User: The target, a PH domain-containing protein from an unclassified Cryobacterium, is: MEESSPLVLGEPDEERVRWIKRLRQRGGLQREISGVPYALFGAHDWDSLVGQFAQARLLATPMPELEALFAALGKSYYFYAPFENGLFDFPTVVERRQSLSRSWGKSVRTLERLEERGALVLDYYFQKMLDSRYGMQLISDIDDRYKALKWWMDQRGLSVPDEEWDVDVVPERIYRVINLYVNGYPESAHAVAERGLEAEKNVRKYEIRDTANDA

The starting nanobody is: QVQLVESGGGLVQAGGSLRLSCAVSGRTFLIGMVGWFRQAPGKEREFVAGILWFGGSTYVADSAKGRFTISRDNAKNSVYLQMDSLKPEDTALYYCAAIPPFLLLFYDRPKAYAYWGQGTQVTVSS

Co-folded model of the target and the binder:
């Protein structure tokens, strides 16, 4: 019996998927290459191509597949906030994978498999983003996801100032709060949520990891 | 918000099979993934398997690969964990839980899950 499948995503555009994977080569999205079929991504030049990837990232659901793929493309995804070169500014995809492999503790082969699945997921978001019939639904879906995250944080006492929630990308402060909390540093998470990123160092150095189970 | 109700637990002989069900109701647009966790006495709650609410991709913990299959019935808003080749070590209280979409990077961490069922007991006798 066939297990649940990403076919709920619809038929992939095989040419777009192939080019998403090809764009990992060399400098990724950091350095322009020739021959890119820009129209396939709703773009007309390299800068607008990079912009389309940033927009697809904003619309996409965070998941290990997309984190691996964007790292291979030479871009931060959800880990720090802004869509920037940052932690993966290496000239080759091999170096970028090795950097993520060390950070995640996962083998390069595992990362390559995640990237392959990530290309299918990213193609799905390109299909939705480029299809005018779904424009309003995509806007509503983004809003609902932000509401759900805000609710999750509020229930845990991790609220941040309202102005942080008006950004087009997920701010580093919010990602750091989540990361600290889910990894067992709730006092540091509360400090960052309340006072900002600079508050972490005065709390984190004294905080013992909370290993108790969630209820 | 979101309610999760497990069923299908029970007593089974080693080598046997069970199918756990998780009925999902409420504001399901708040769900990124439904996951199954288990907790044996004296142990920490651990991830078993999960299925994306949108898209249907699945994740299975190493201890369960090849034996457990997670699936979803969209018409009934239900998620199933088919457990085959059961071992005494699988004895635990099994929970279904839902994680918001934005937190999916932390799908194997119980602290990231927003909604939890009450649990259903699975006991595997030798």
């Amino acid at each position: 019996m066939e297990e649940s499948s990403p076919l709920v995503l619809g038929e992939p555009d095989e040419e777009r998927v192939r080019w998403i994977k090809r764009l990992r080569q060399r400098g990724g999205l950091q350095r322009e290459i020739s021959g890119v079929p820009y129209a396939l991504f709703g773009a007309h030049d390299w800068d607008s191509l990079v912009g389309q990837f940033a927009q697809a990232r904003l619309l996409a659901t965070p998941m290990p597949e997309l984190e691996a793929l964007f790292a291979a493309l030479g871009k931060s995804y959800y880990f720090y906030a802004p869509f920037e070169n940052g932690l993966f500014d290496f000239p080759t995809v091999v170096e970028r994978r090795q950097s993520l492999s060390r950070s995640w503790g996962k083998s390069v082969r595992t990362l390559e498999r995640l990237e392959e699945r990530g290309a299918l997921v990213l193609d799905y978001y390109f299909q939705k983003m480029l299809d005018s019939r779904y424009g309003m639904q995509l806007i509503s879906d983004i809003d609902d996801r932000y509401k759900a995250l805000k609710w999750w944080m509020d229930q845990r006492g991790l609220s941040v100032p309202d102005e942080e929630w008006d950004v087009d990308v997920v701010p580093e402060r919010i990602y750091r709060v989540i990361n600290l909390y889910v990894n067992g540093y709730p006092e540091s998470a509360h400090a960052v949520a309340e006072r900002g990123l600079e508050a972490e160092k005065n709390v984190r150095k004294y905080e013992i990891r909370d290993t108790a189970n969630d209820a | 918000q979101v309610q999760l109700v497990e069923s299908g637990g029970g007593l089974v002989q080693a080598g046997g099979s069970l199918r756990l069900s998780c009925a999902v109701s409420g504001r399901t647009f708040l769900i990124g993934m439904v996951g199954w966790f288990r907790q044996a006495p004296g142990k920490e709650r651990e991830f078993v398997a999960g299925i994306l609410w949108f898209g249907g991709s699945t994740y299975v913990a190493d201890s369960a690969k090849g034996r457990f299959t997670i699936s979803r019935d969209n018409a009934k808003n239900s998620v199933y964990l088919q457990m085959d080749s059961l071992k005494p070590e699988d004895t635990a209280l099994y929970y279904c839980a839902a994680i918001p979409p934005f937190l999916l990077l932390f799908y194997d961490r119980p602290k990231a899950y927003a909604y939890w069922g009450q649990g259903t007991q699975v006991t595997v006798s030798s």

Where do they meet?

Reply: The nanobody's CDR3 lays hydrophobic side chains against a largely helical target surface that includes Leu149, Trp152 and Ile178. CDR2 meets target Met63 and Glu65, and CDR1 meets target Asp144 and Ala148. Numbering is sequential along each chain, not an antibody scheme. All complexes here are modelled, so the outcomes are predictions, not measurements. Each variant is compared with its parent, the best nanobody so far.

User: Is binding lost with glycine 56 to leucine plus tyrosine 59 to glutamate?

Reply: Yes, predicted binding declines, so the parent stays. In CDR2, Gly56 has no stable contact, while Tyr59 packs against and hydrogen-bonds to target Glu65. The variant cannot be placed reliably. Repulsion between the glutamates is plausible, but either mutation could be responsible.

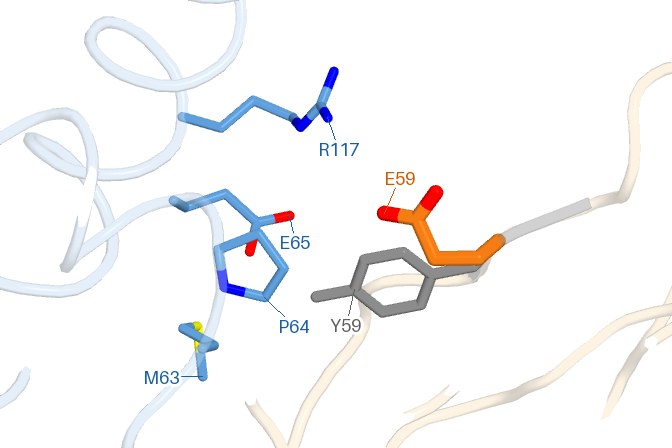
Tyrosine 59 to glutamate is overlaid on the parent's pose near target Glu65, with the old side chain gray, the new one orange and target residues blue. These views use one predicted model apiece and draw its polar contacts as dashes; some don't hold up in repeat predictions, and the text doesn't count them.

User: Is the serine 57 to tryptophan variant worse at binding than the parent?

Reply: No, it is predicted to be far better and becomes the parent. Ser57 makes no lasting contact, whereas the tryptophan reaches from CDR2 to target Arg117. A broad aromatic ring suits arginine's flat, charged end, which may explain the gain.

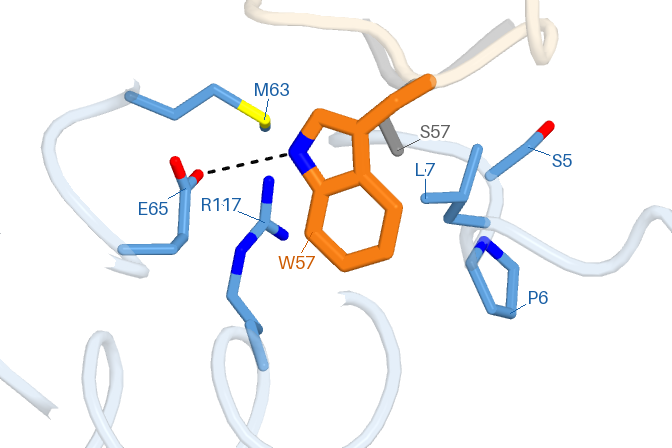
Serine 57 to tryptophan is shown with target Leu7, Glu65 and Arg117.

User: Does tyrosine 107 to phenylalanine compromise binding?

Reply: Yes, severely in the prediction, so it is dropped. Tyr107 in CDR3 rests on target Pro64, and without its hydroxyl no dependable pose emerges. That packing alone does not explain the loss, since the ring remains.

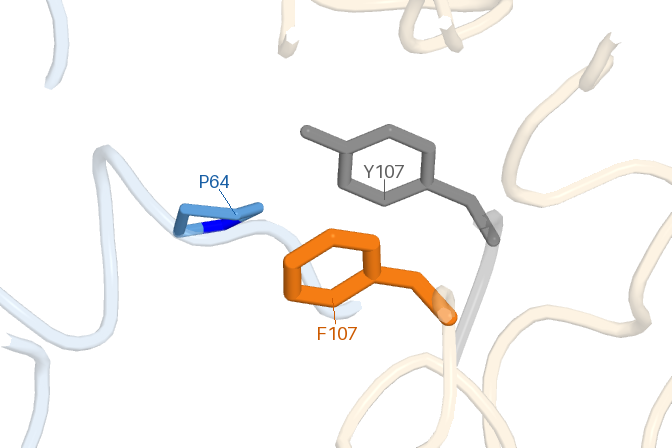
Tyrosine 107 to phenylalanine is shown with target Pro64.

User: Is complex formation favoured or disfavoured by threonine 58 to asparagine?

Reply: Strongly disfavoured in the model, so Thr58 stays. Its backbone hydrogen bond to target Arg117 disappears and the pose shifts. Some contacts form, including a hydrogen bond from binder Trp57 to the backbone of target Leu7, but binder Phe102, Leu105 and Lys111 leave target Pro62, Pro64 and Tyr181, respectively. Branched threonine may help hold CDR2 in shape.

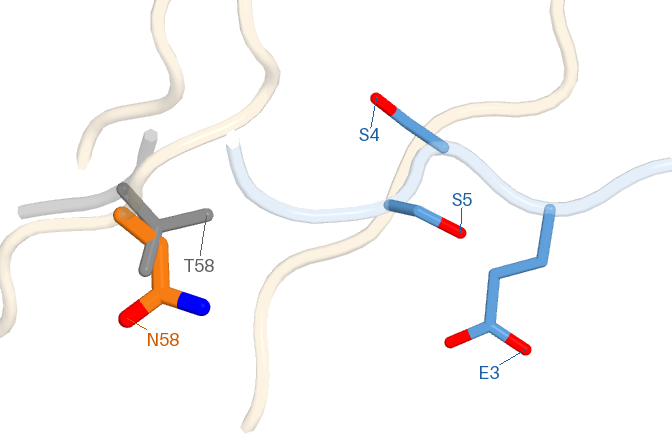
Threonine 58 to asparagine is shown with target Glu3, Ser4 and Ser5.

User: Is binding lost with tryptophan 57 to glycine plus phenylalanine 102 to histidine?

Reply: Yes, computed binding falls sharply, and neither is kept. Glycine removes the ring lying on target Arg117, while histidine adds polarity where CDR3 meets target Pro62, Arg145, Tyr146 and Leu149. Both could hurt, but there is no trustworthy pose and their effects cannot be separated.

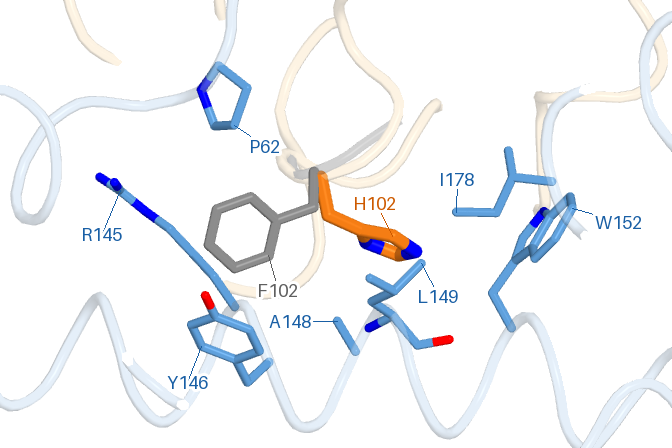
Phenylalanine 102 to histidine is overlaid on the parent's pose near target Pro62, Tyr146 and Leu149.

User: Is the lysine 111 to phenylalanine variant a worse binder?

Reply: Yes, it is predicted to be much worse and is discarded. Lys111 in CDR3 lies along target Tyr181, Val182 and Gly184. A rigid ring may not fit where a flexible, charged chain does, though the variant's placement is uncertain.

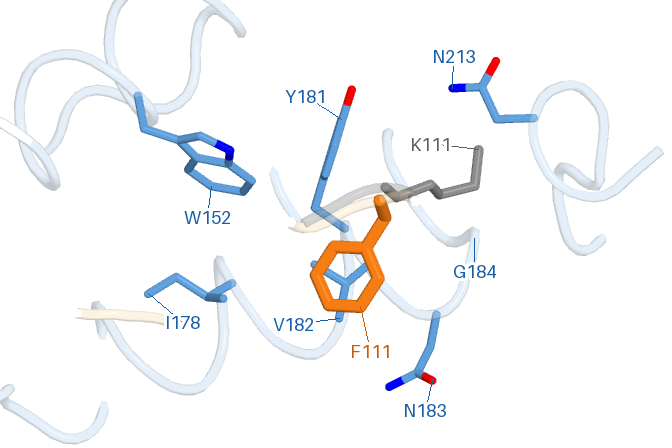
Lysine 111 to phenylalanine is overlaid on the parent's pose near target Tyr181, Val182 and Gly184.

User: Do tyrosine 59 to proline and tyrosine 115 to tryptophan together compromise binding?

Reply: Yes, expected binding weakens, so the parent stands. Proline gives up the packing and hydrogen bond with target Glu65, and binder Pro100 loses target Trp152. In CDR3, Trp115 touches target Trp151 as the tyrosine does. This suggests position 59 is the cause, without isolating it.

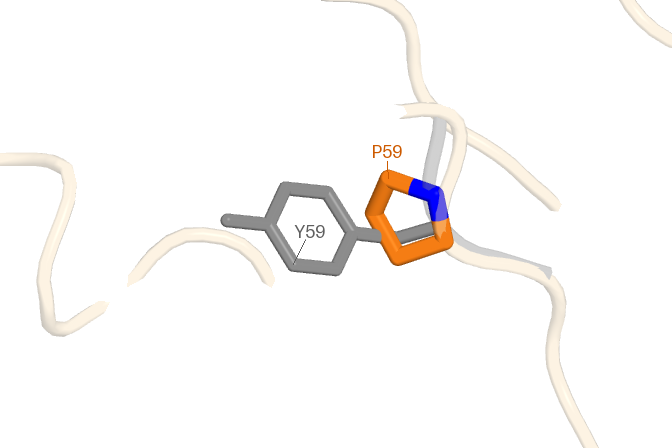
Tyrosine 59 to proline is shown with the parent overlaid on the variant's pose.

User: Does leucine 30 to phenylalanine favour or disfavour the complex?

Reply: Neither; predicted formation is about the same, and Leu30 stays. Both side chains pack from CDR1 against target Ala148, so the extra bulk finds no new partner.

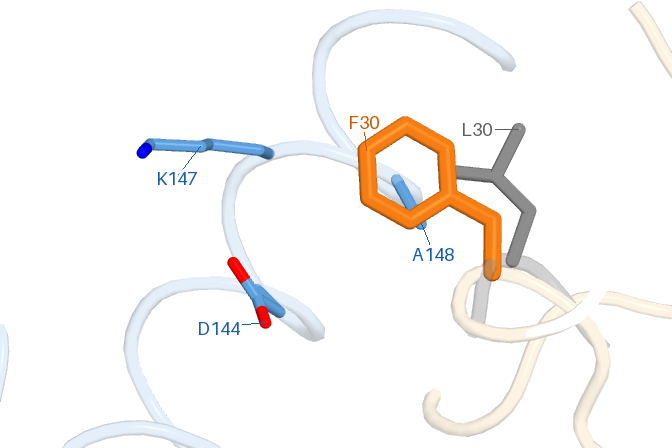
Leucine 30 to phenylalanine is shown with target Asp144, Lys147 and Ala148.

User: Is binding lost with lysine 111 to tryptophan?

Reply: Yes, modelled binding drops steeply, so the lysine remains against target Tyr181, Val182 and Gly184. As with phenylalanine, no convincing pose emerges. Either aromatic bulk or the missing charge could be responsible.

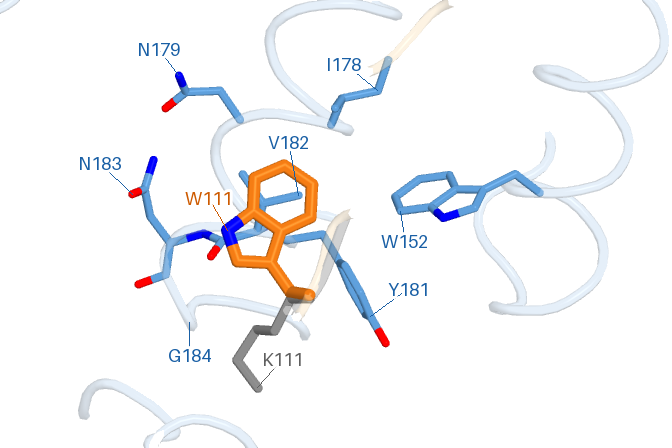
Lysine 111 to tryptophan is overlaid on the parent's pose near target Tyr181 and Val182.

User: Is the variant with proline 100 to valine and phenylalanine 106 to tyrosine worse than the parent?

Reply: No, it is predicted to bind better, and both CDR3 mutations carry forward. Val100 keeps the contact with target Trp152 and adds Ala148. Tyr106 retains the packing on target Ile178, Asn179 and Val182 and adds a hydrogen bond to Asn179, whose amide suits a hydroxyl. Binder Phe102 also gains target Val170, while binder Leu105 loses target Glu67. Neither mutation can take sole credit.

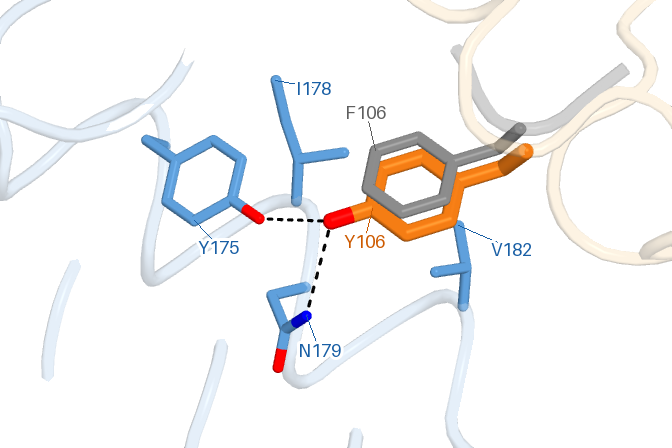
Phenylalanine 106 to tyrosine is shown with target Ile178, Asn179 and Val182.

User: Does glycine 55 to tyrosine compromise binding?

Reply: No, it is a large predicted improvement and gives the new parent. Gly55 has no steady partner, whereas the tyrosine extends from CDR2 onto target Leu9, Met63 and Val121, probably burying this hydrophobic patch. Other contacts rearrange too: binder Phe54 gains target Tyr124, for example, while binder Leu30 leaves target Ala148.

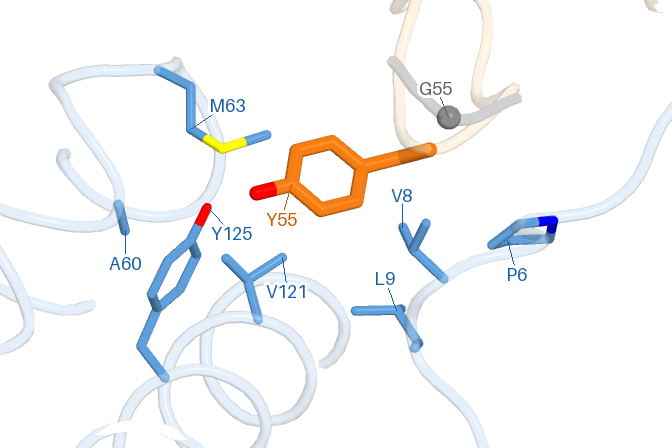
Glycine 55 to tyrosine is shown with target Leu9, Met63 and Val121.

User: Is the complex favoured or disfavoured by phenylalanine 29 to arginine plus tryptophan 57 to arginine?

Reply: Heavily disfavoured in the prediction, so both are dropped. In CDR1, Arg29 replaces packing on target Asp144 with a salt bridge and reaches target Glu3 and Ser140. Arg57 forms a salt bridge with target Glu65, but gives up packing on Leu9, Arg117 and Val121 and brings a like charge close to Arg117. The new ion pairs apparently cannot offset those costs, though each mutation's share is unknown.

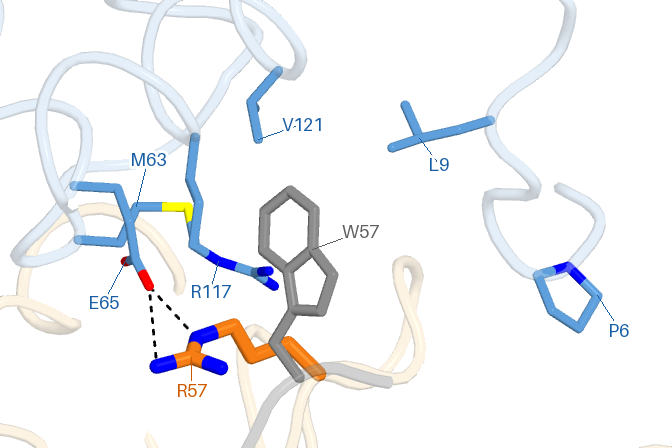
Tryptophan 57 to arginine is shown with target Leu9, Glu65, Arg117 and Val121.

User: Is binding lost with tyrosine 106 to aspartate?

Reply: Yes, predicted binding declines greatly, and Tyr106 stays. Aspartate keeps target Val182 but loses Ile178 and Asn179, hydrogen bond included. Binder Phe54, Phe102 and Leu103 also shed contacts. A short, charged side chain seems ill suited to this partly hydrophobic surface.

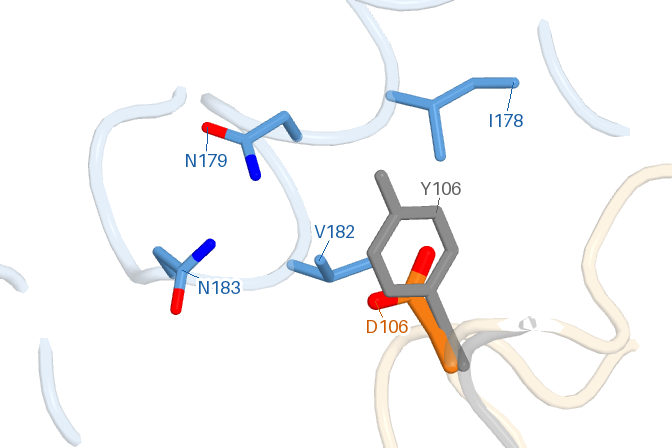
Tyrosine 106 to aspartate is shown with target Ile178, Asn179 and Val182.

User: Is the phenylalanine 102 to tryptophan variant worse at binding?

Reply: Yes, far worse in the model, so it is not kept. Phe102 sits in a target pocket that includes Leu58, Ile142, Tyr146, Leu149 and Val170. Tryptophan keeps most partners but trades Ile142 for Tyr175, while binder Leu105 moves from target Trp104 toward Pro62, Met63 and Tyr80. The larger ring may distort CDR3, though the contacts do not clearly explain so large a loss.

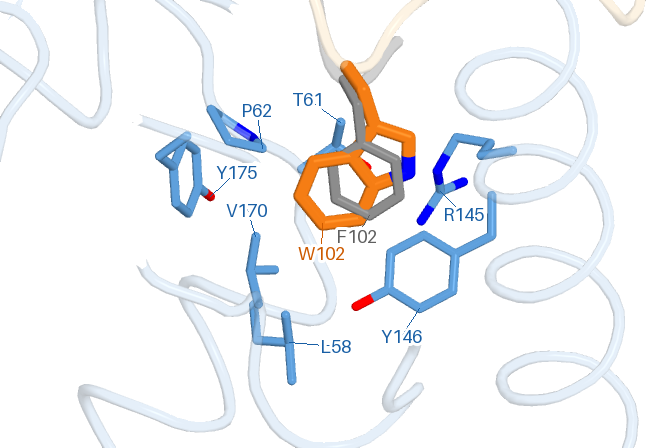
Phenylalanine 102 to tryptophan is shown with target Leu58, Tyr146, Val170 and Tyr175.

User: Does phenylalanine 54 to leucine compromise binding?

Reply: No, predicted binding roughly matches the parent, which is retained. This CDR2 position exchanges packing on target Val8 and Tyr124 for a backbone-to-backbone hydrogen bond with target Leu7, perhaps an even trade.

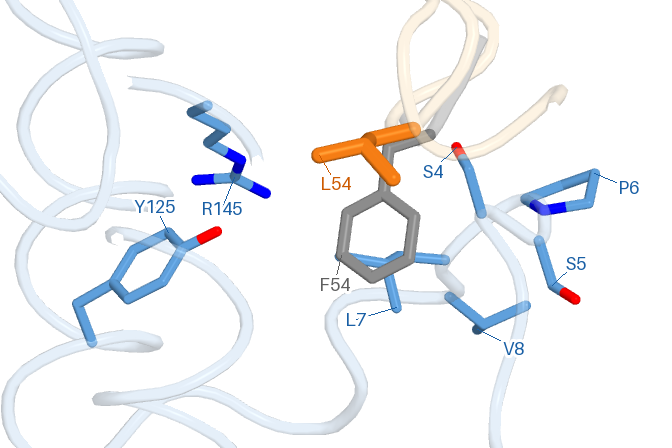
Phenylalanine 54 to leucine is shown with target Leu7, Val8 and Tyr125.

User: Which design comes out best?

Reply: The one carrying Tyr55, Trp57, Val100 and Tyr106 has a confidently modelled interface and is predicted to bind far better than the start: QVQLVESGGGLVQAGGSLRLSCAVSGRTFLIGMVGWFRQAPGKEREFVAGILWFYGWTYVADSAKGRFTISRDNAKNSVYLQMDSLKPEDTALYYCAAIVPFLLLYYDRPKAYAYWGQGTQVTVSS

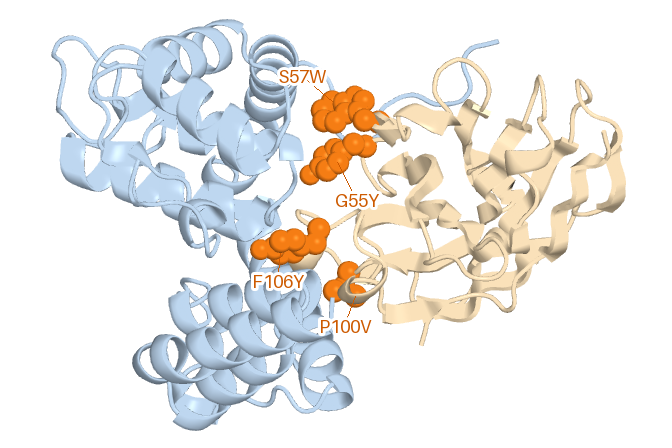
The whole final complex shows the target in pale blue, the binder in pale orange and side chains that differ from the start as orange spheres.

User: What does this target want from a binder?

Reply: The predictions favour large aromatics at binder positions 55 and 57, covering target Leu9, Met63, Arg117 and Val121. In CDR3, they favour phenylalanine at 102 for the hydrophobic pocket and a ring at 106, best seen as tyrosine bonding to target Asn179, with valine at binder position 100. They also support keeping binder Thr58, Tyr107, Lys111 and probably Tyr59, while positions 30 and 54 accept either leucine or phenylalanine.

They argue against tryptophan at 102, aspartate at 106, aromatics at 111, and replacing the rings at 29 and 57 together with arginines, even though salt bridges form.